Student: The target is a calcium-mediated lectin domain-containing protein from Ophiocordycipitaceae.

Target sequence: MPAKVHISANKAIISGASGNFRSATIKANADVLQLVTIRVDETDFRFTGMGEADKIIGSTQLPDSFDKIEVTSEFVDGQKARPSVELRNMGFSSLGAGGKLVIVAENGDDESFDDTIIEFHA

Starting antibody Fv, numbered sequentially along each chain: VH: QVQLVQSGAELKKPGSSVKVSCKASGYNFDWLIINWVKQAPGQGLEWIGRILGLNGDTHYNQDFKDKATLTVDKSTNTAYMELSSLRSEDTAVYYCARRDVSGKTDWGQGTLVTVSS VL: DIQMTQSPSTLSASVGDRVTITCKASENVYNKLSWYQQKPGKAPKLLIYGISNLNTGVPSRFSGSGSGTDFTLTISSLQPDDFATYYCGQHYKFRWTFGQGTKVEVK

Modelled complex:
Amino acid sequence: MPAKVHISANKAIISGASGNFRSATIKANADVLQLVTIRVDETDFRFTGMGEADKIIGSTQLPDSFDKIEVTSEFVDGQKARPSVELRNMGFSSLGAGGKLVIVAENGDDESFDDTIIEFHA
Amino acid sequence: QVQLVQSGAELKKPGSSVKVSCKASGYNFDWLIINWVKQAPGQGLEWIGRILGLNGDTHYNQDFKDKATLTVDKSTNTAYMELSSLRSEDTAVYYCARRDVSGKTDWGQGTLVTVSS
Amino acid sequence: DIQMTQSPSTLSASVGDRVTITCKASENVYNKLSWYQQKPGKAPKLLIYGISNLNTGVPSRFSGSGSGTDFTLTISSLQPDDFATYYCGQHYKFRWTFGQGTKVEVK
Repeated sequence: MPAKVHISANKAIISGASGNFRSATIKANADVLQLVTIRVDETDFRFTGMGEADKIIGSTQLPDSFDKIEVTSEFVDGQKARPSVELRNMGFSSLGAGGKLVIVAENGDDESFDDTIIEFHA
Repeated sequence: QVQLVQSGAELKKPGSSVKVSCKASGYNFDWLIINWVKQAPGQGLEWIGRILGLNGDTHYNQDFKDKATLTVDKSTNTAYMELSSLRSEDTAVYYCARRDVSGKTDWGQGTLVTVSS
Repeated sequence: DIQMTQSPSTLSASVGDRVTITCKASENVYNKLSWYQQKPGKAPKLLIYGISNLNTGVPSRFSGSGSGTDFTLTISSLQPDDFATYYCGQHYKFRWTFGQGTKVEVK
């Protein structure tokens, strides 16, 4: 079954993807600190960073088996983490043997939709 | 609410180096982005670079990449700027400053570095 | 890099005058535009952020306007405390760049 992505506010839920992805990479294009939580079932992987030109701010290997992944995207505003305004599913370049799934986030500053980039790799 | 307190004035000879400190308080240092700004006598403001408190990640103005080195010490909540191979044109007041996403800023008081023989 | 061009470089004015300073960006900086006041021997002081928002404690005679690439700082009735140098600064696209400054002097 192909992976399904459901986006609501600053969250993306990925289901039907067990065994499809081996790793995740998080990249930034923002001059403010980006905060990403990837929850694989009940396990959280947290990433923090900033930068330009698709700066890699973290990566993780994924378990061989899981029911769902929940991505939460935020950014630092003053002393508080604020939800990213919108997430988008940019779709798949190729799923299965060599594809990736790309989720992007926007903080609301220029509608570039690249403030945070979350890539799931086969 | 963020307070940035800089080290005192420095008088240096050409060819030497100087390390200016910027101690931060009132904020989570891991979330802090410290910018450094140069102001030569009678001149405007020139951005040098910025550093992230969390991990020391830096981004430099190209004009300063061979002049300035930015570091942090998380154990003391302090950012540092080191200027190398000092020349007379490095004589300036140097500020540290932070900026939030809205554009609000907090500035250190400035550190005068004077380079003379 | 985004270039910021201020005009004028120097402005002579009297107490009570309406003062207007302009700042032009070489490309769209959205709302990432601030205005600063600086007096000799002091750090820059934030006046306005996000084009038009007054910082805490800034008198209401200061106002900011504009959009995109063209911005204006206005002092509606100049006071003795307002003789200073003013800078615009932008923080879009990972860099912090400033106009060259406008010195407001006693006429």

Tutor: Every structure and binding outcome here comes from computation, not from experiment.

Student: What does VH Arg99Lys + VL Ser52Thr do in the first trial?

Tutor: It is predicted to be deleterious. In the starting design, VH Arg99 forms a salt bridge with target Asp31, while VL Ser52 has no consistent contact. The variant cannot be placed reliably on the target, so its contacts are unknown and neither mutation can be singled out. The starting design remains the current lead.

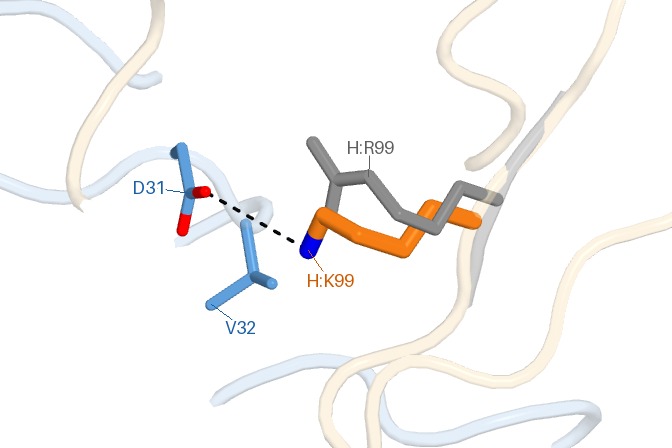
VH Arg99Lys near target Asp31 and Val32, with the old side chain gray, the new one orange and target residues blue. In every panel, a dashed line is a polar contact in that particular model; the text follows the consensus of the predictions, so the two can differ.

Student: How about VH Leu52Ile + VL Tyr30Lys?

Tutor: This pair underperforms in silico. VH Leu52 lies against target Leu33 and Met50, and VL Tyr30 against target Asp110. Isoleucine branches closer to the backbone and might fit that nonpolar patch less well, but no dependable complex emerges to confirm it.

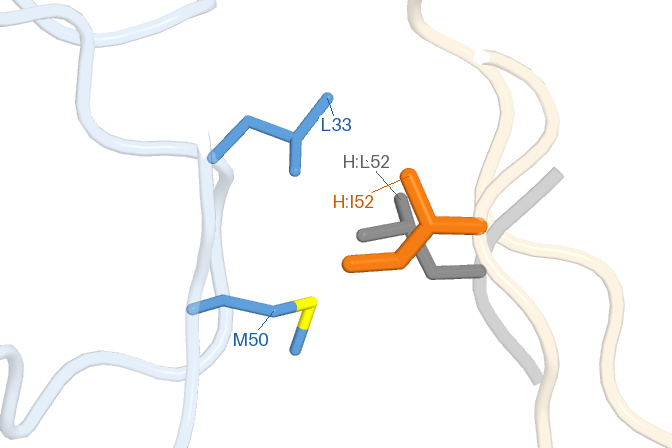
VH Leu52Ile beside target Leu33 and Met50.

Student: And VH Arg50Asn + VH His59Met + VL Lys32Leu?

Tutor: The predicted effect is negative. VH Arg50 rests on target Met50, VH His59 hydrogen-bonds to target Glu52, and VL Lys32 grazes target Asp109. Removing basic and polar groups near an acidic surface could be costly, although the variant's position is too uncertain to tell.

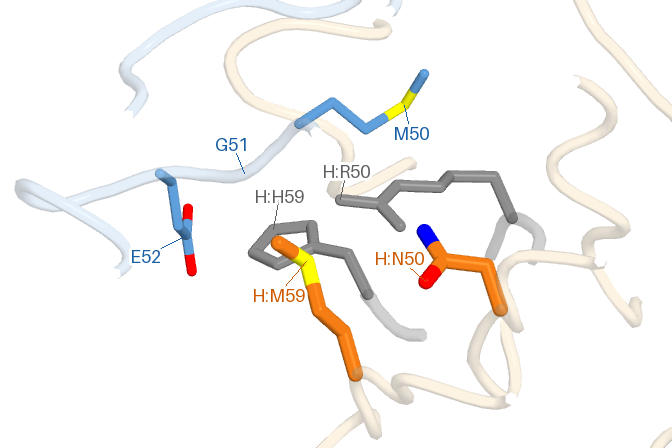
VH His59Met + VH Arg50Asn with target Met50, Gly51 and Glu52.

Student: What happens with VH Tyr27Pro + VH Ile33Met, both in CDR-H1?

Tutor: They are predicted to diminish binding. VH Tyr27 lies along target Gly78 and Gln79, hydrogen-bonding to the glycine's backbone, and VH Ile33 touches target Met50. The new contacts are unresolved, but proline has neither an aromatic ring nor a hydrogen-bond donor, which may contribute.

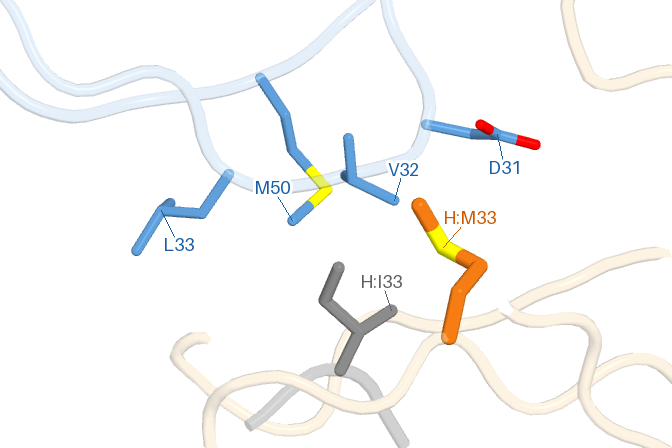
VH Ile33Met near target Asp31, Val32, Leu33 and Met50.

Student: What does VH Thr105Val do alone?

Tutor: It is computed to be unfavorable. This CDR-H3 threonine has no regular contact with the target, and the valine variant gives no trustworthy complex, so the contacts do not explain the loss.

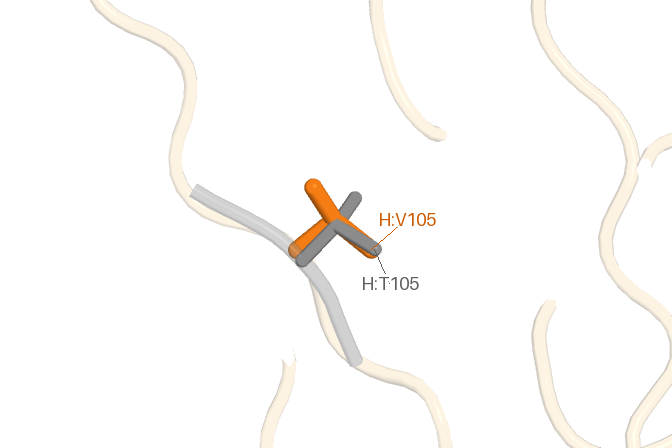
VH Thr105Val, with no target residue close enough to draw.

Student: And VH Thr105Val + VL Asn31Lys + VL Phe94Glu?

Tutor: Together they are predicted to be beneficial, and all three enter the current lead. VH position 105 and VL position 31 lack steady contacts before and after. In CDR-L3, VL Phe94 covers target Asn29, Ala30, Asp31, Gly51 and Glu52; the glutamate instead meets target Met50 and Gly51, close to the like charge of Glu52.

Elsewhere, VL Lys32 gains a salt bridge to target Asp31, VH Arg99 hydrogen-bonds to that aspartate's backbone, and VH Ile33 reaches target Leu33. VH Gly26 loses its backbone hydrogen bond to target Gln79, and VH His59 stops packing against target Glu52. Since the valine alone is unfavorable, the gain probably needs one or both VL mutations, perhaps through better engagement of target Asp31.

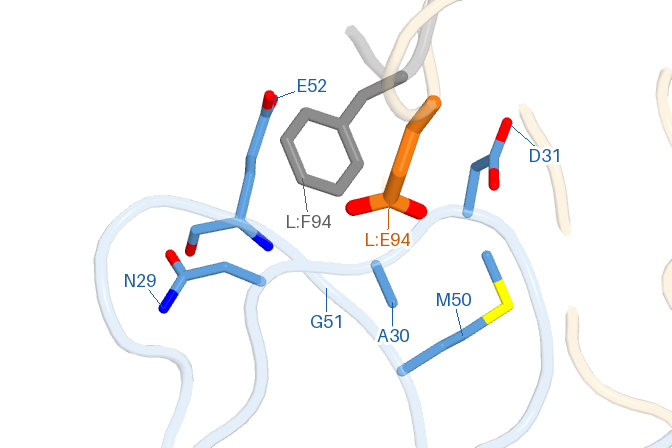
VL Phe94Glu among target Asn29, Ala30, Asp31, Met50, Gly51 and Glu52.

Student: How does VH Ile33Thr + VL Glu94Gly fare?

Tutor: It is predicted to be strongly deleterious. VH Ile33 sits against target Leu33 and Met50, and VL Glu94 against target Met50 and Gly51. The variant has no reliable placement, but both replacements are smaller, so they plausibly leave that methionine poorly covered.

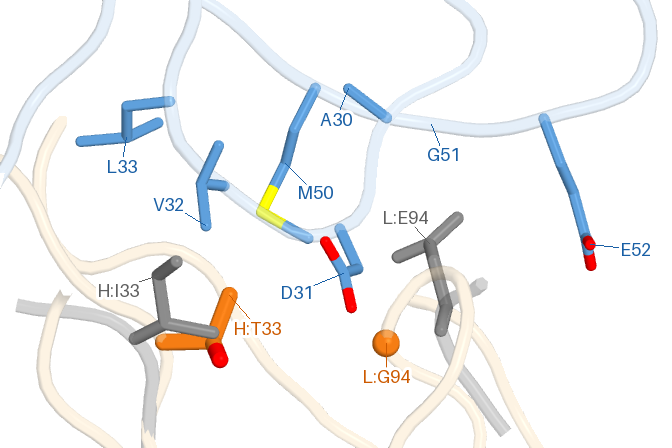
VL Glu94Gly + VH Ile33Thr, overlaid on the earlier design's pose, near target Leu33, Met50, Gly51 and Glu52.

Student: What about VH Trp31Val + VL Lys93His?

Tutor: The pair underperforms by a wide margin in silico. VH Trp31 spans target Leu33, Val76, Gln79 and Lys80, whereas VL Lys93 only brushes a largely acidic patch. Valine cannot match the broad indole surface, and histidine is mostly uncharged. Either loss could matter, and there is no credible new complex to inspect.

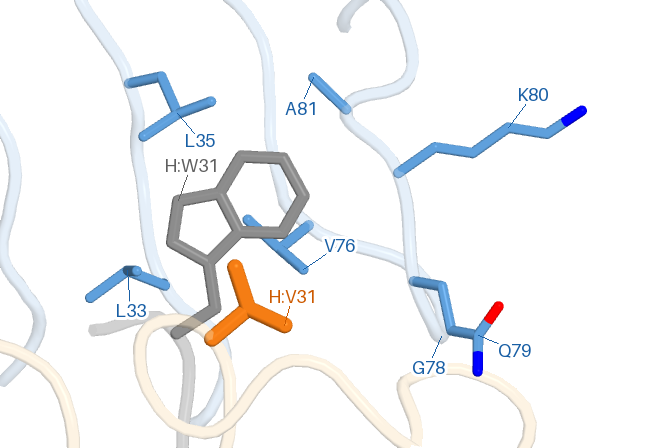
VH Trp31Val facing target Leu33, Val76, Gln79 and Lys80.

Student: What comes of VH Leu52Thr + VH Asp57Asn + VL Tyr92Leu?

Tutor: They are predicted to diminish binding sharply. In the current lead, VH Leu52 contacts target Leu33 and Met50, VH Asp57 forms a salt bridge with target Lys55, and VL Tyr92 hydrogen-bonds to target Asp110. The mutations remove nonpolar surface, a charge and a hydroxyl at once. Any of these might be responsible, and the resulting arrangement is uncertain.

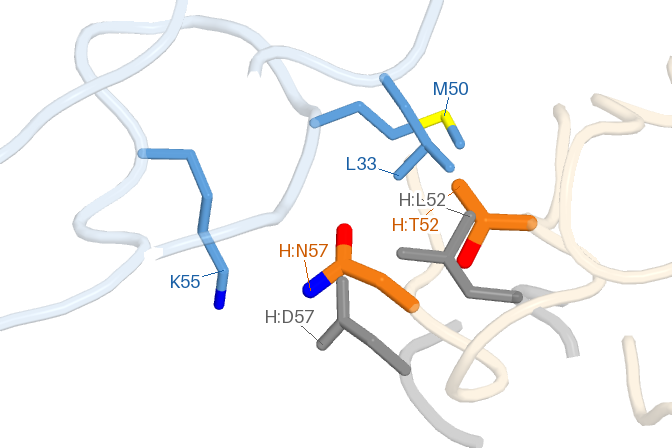
VH Leu52Thr + VH Asp57Asn with target Leu33, Met50 and Lys55.

Student: What does VH Arg99Lys do by itself?

Tutor: It is predicted to be neutral and is not kept. Lysine retains the salt bridge to target Asp31 but loses arginine's hydrogen bond to that residue's backbone, while VH Gly26 regains its bond to target Gln79. Either positive side chain seems adequate here.

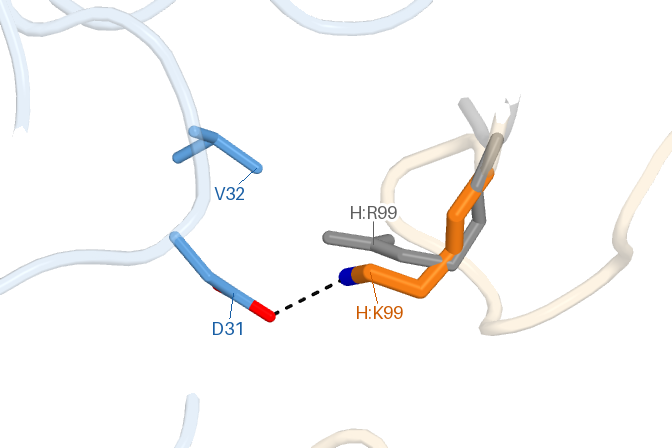
VH Arg99Lys beside target Asp31 and Val32.

Student: And VH Lys104Leu, further along CDR-H3?

Tutor: It is predicted to boost binding greatly and joins the current lead. Neither lysine nor leucine makes a lasting target contact, so the effect looks indirect, perhaps through the loop's shape. VH Asp100 gains a hydrogen bond to the backbone of target Gly78, despite nearing the like charge of target Asp77, and VH Gly26 bonds to target Gln79.

Meanwhile, VH Arg99 loses its bond to the backbone of target Asp31, and target Asp110 loses its packing with VL Tyr30 and its hydrogen bond with VL Tyr92. These exchanges do not fully explain so large a gain.

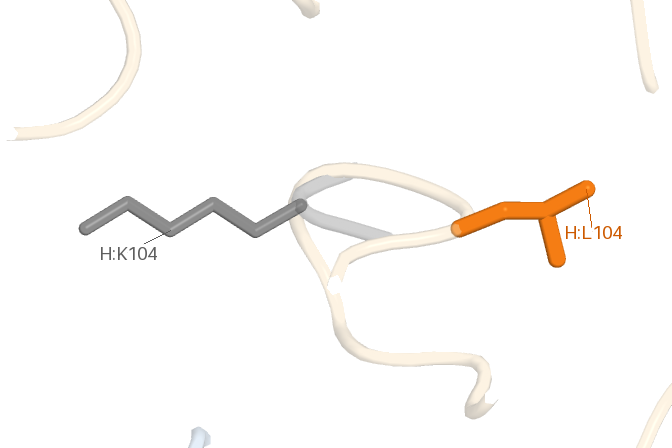
VH Lys104Leu, with the old binder overlaid on the new pose and no target residue close enough to draw.

Student: How does VH Ile33Val + VH Leu54Tyr + VH Val101Glu compare?

Tutor: That combination is computed to be unfavorable. VH Val33 keeps the contacts with target Leu33 and Met50, and VH Tyr54 keeps the one with target Thr48. VH Val101, however, rests on target Phe75 and Asp77, whereas the glutamate touches target Val32 and brings its charge near Asp77. The hydrogen bonds from VH Gly26 and VH Asp100 disappear, though VH Arg99 recovers its backbone bond. Repulsion is a reasonable suspect, but the glutamate is not tested alone.

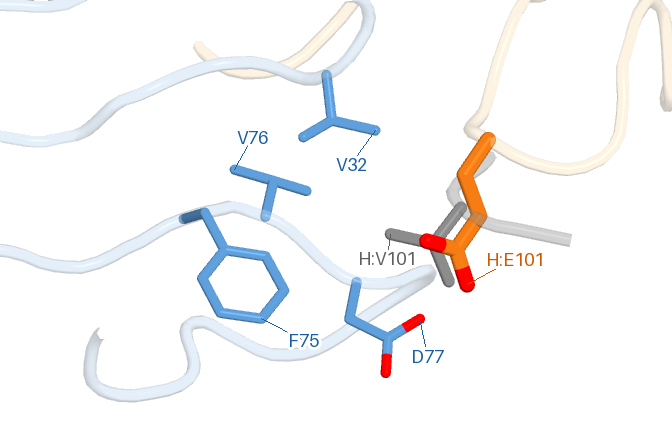
VH Val101Glu near target Val32, Phe75, Val76 and Asp77.

Student: What about VH Arg99Lys + VL Tyr30Arg?

Tutor: The predicted effect is positive, and both mutations pass into the current lead. VH Lys99 keeps arginine's salt bridge to target Asp31, and also packs against that residue and hydrogen-bonds to its backbone. VL Glu94 loses contact with the same aspartate. Neither residue at VL position 30 touches the target steadily, though extra positive charge may suit the acidic surroundings. Lysine alone is neutral in an earlier lead, so the benefit could come from the VL arginine, the new background or their combination.

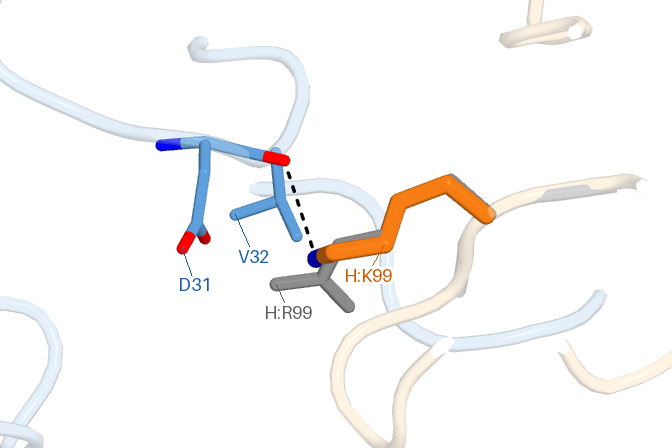
VH Arg99Lys with target Asp31 and Val32.

Student: And VH Trp31Arg + VH Lys99Gln?

Tutor: This variant underperforms the current lead in silico. VH Trp31 covers target Leu33, Val76, Gln79, Lys80 and Ala81, of which arginine retains only Val76. VH Gln99 keeps the hydrogen bond to the backbone of target Asp31 but, being uncharged, loses the salt bridge. Reduced packing and lost charge pairing may both contribute.

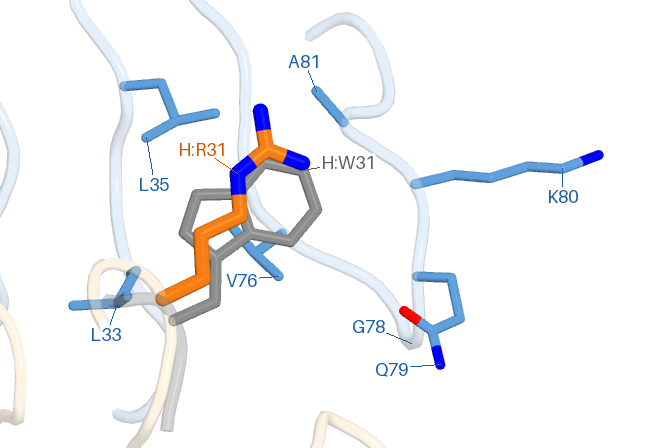
VH Trp31Arg facing target Leu33, Val76, Gln79, Lys80 and Ala81.

Student: What is the effect of VH Asp30Ser?

Tutor: It is predicted to be neutral, so the current lead stands. Both side chains only skim target Leu33, which suggests that the interface depends little on this CDR-H1 charge.

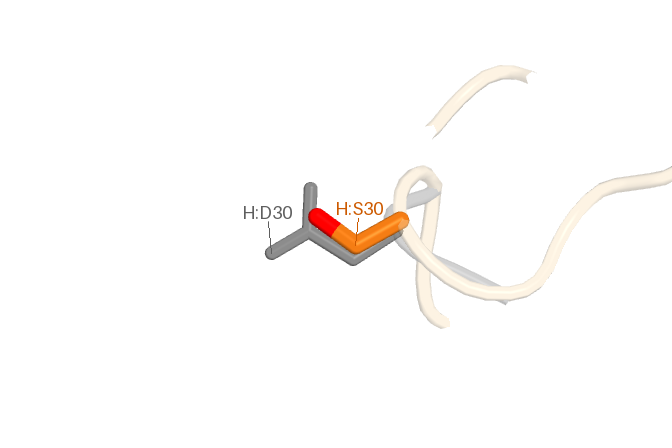
VH Asp30Ser, with no target residue near enough to show.

Student: And VL His91Tyr?

Tutor: Computed binding is essentially unchanged, and histidine stays. VL His91 hydrogen-bonds to target Asp31, while tyrosine leans against it instead. The packing may roughly compensate for the lost bond.

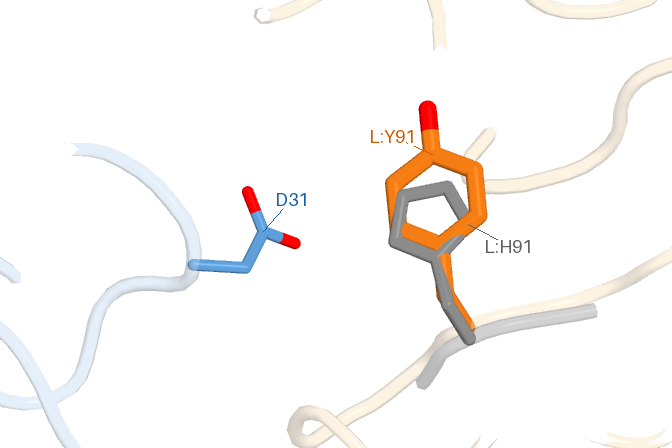
VL His91Tyr beside target Asp31.

Student: Which design is best overall?

Tutor: The one carrying VH Arg99Lys + VH Lys104Leu + VH Thr105Val + VL Tyr30Arg + VL Asn31Lys + VL Phe94Glu. It far outperforms the starting design in silico, and its interface is modelled with confidence.

Final sequence: VH: QVQLVQSGAELKKPGSSVKVSCKASGYNFDWLIINWVKQAPGQGLEWIGRILGLNGDTHYNQDFKDKATLTVDKSTNTAYMELSSLRSEDTAVYYCARKDVSGLVDWGQGTLVTVSS VL: DIQMTQSPSTLSASVGDRVTITCKASENVRKKLSWYQQKPGKAPKLLIYGISNLNTGVPSRFSGSGSGTDFTLTISSLQPDDFATYYCGQHYKERWTFGQGTKVEVK

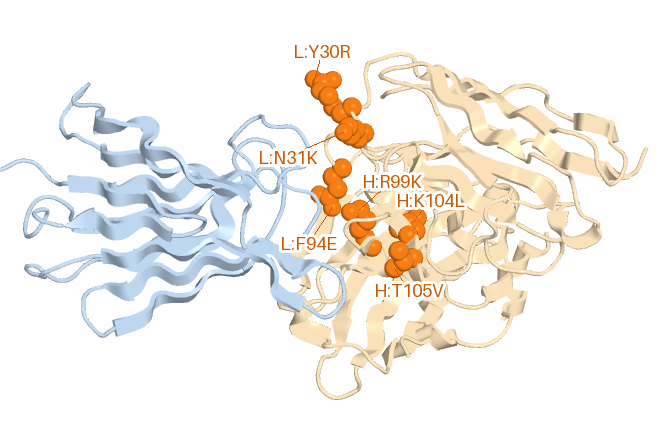
The whole final complex, with the target pale blue, the binder pale orange and side chains that differ from the start as orange spheres.

Student: So what does this target want from a binder?

Tutor: The predictions favor positive charge and hydrogen bonding around target Asp31. Lysine or arginine serves at VH position 99, supported by VL His91, where tyrosine is also tolerated, and by VL Lys32, which pairs with target Asp109 as well.

They also favor a broad aromatic at VH Trp31, aliphatic side chains at VH Ile33 and VH Leu52 over target Leu33 and Met50, and a small nonpolar residue at VH Val101. VH Gly26, VH Tyr27 and VH Asp100 hydrogen-bond to the target's Gly78 and Gln79 loop, and VH Asp57 complements target Lys55. Most of these preferences are inferred from contacts and combined mutations. The clearest isolated gain is leucine at VH position 104, so loop residues without direct contacts deserve attention too.

The predictions argue against combinations that replace the tryptophan, put threonine over the nonpolar patch, remove the charge facing target Asp31 or add another acid beside target Asp77.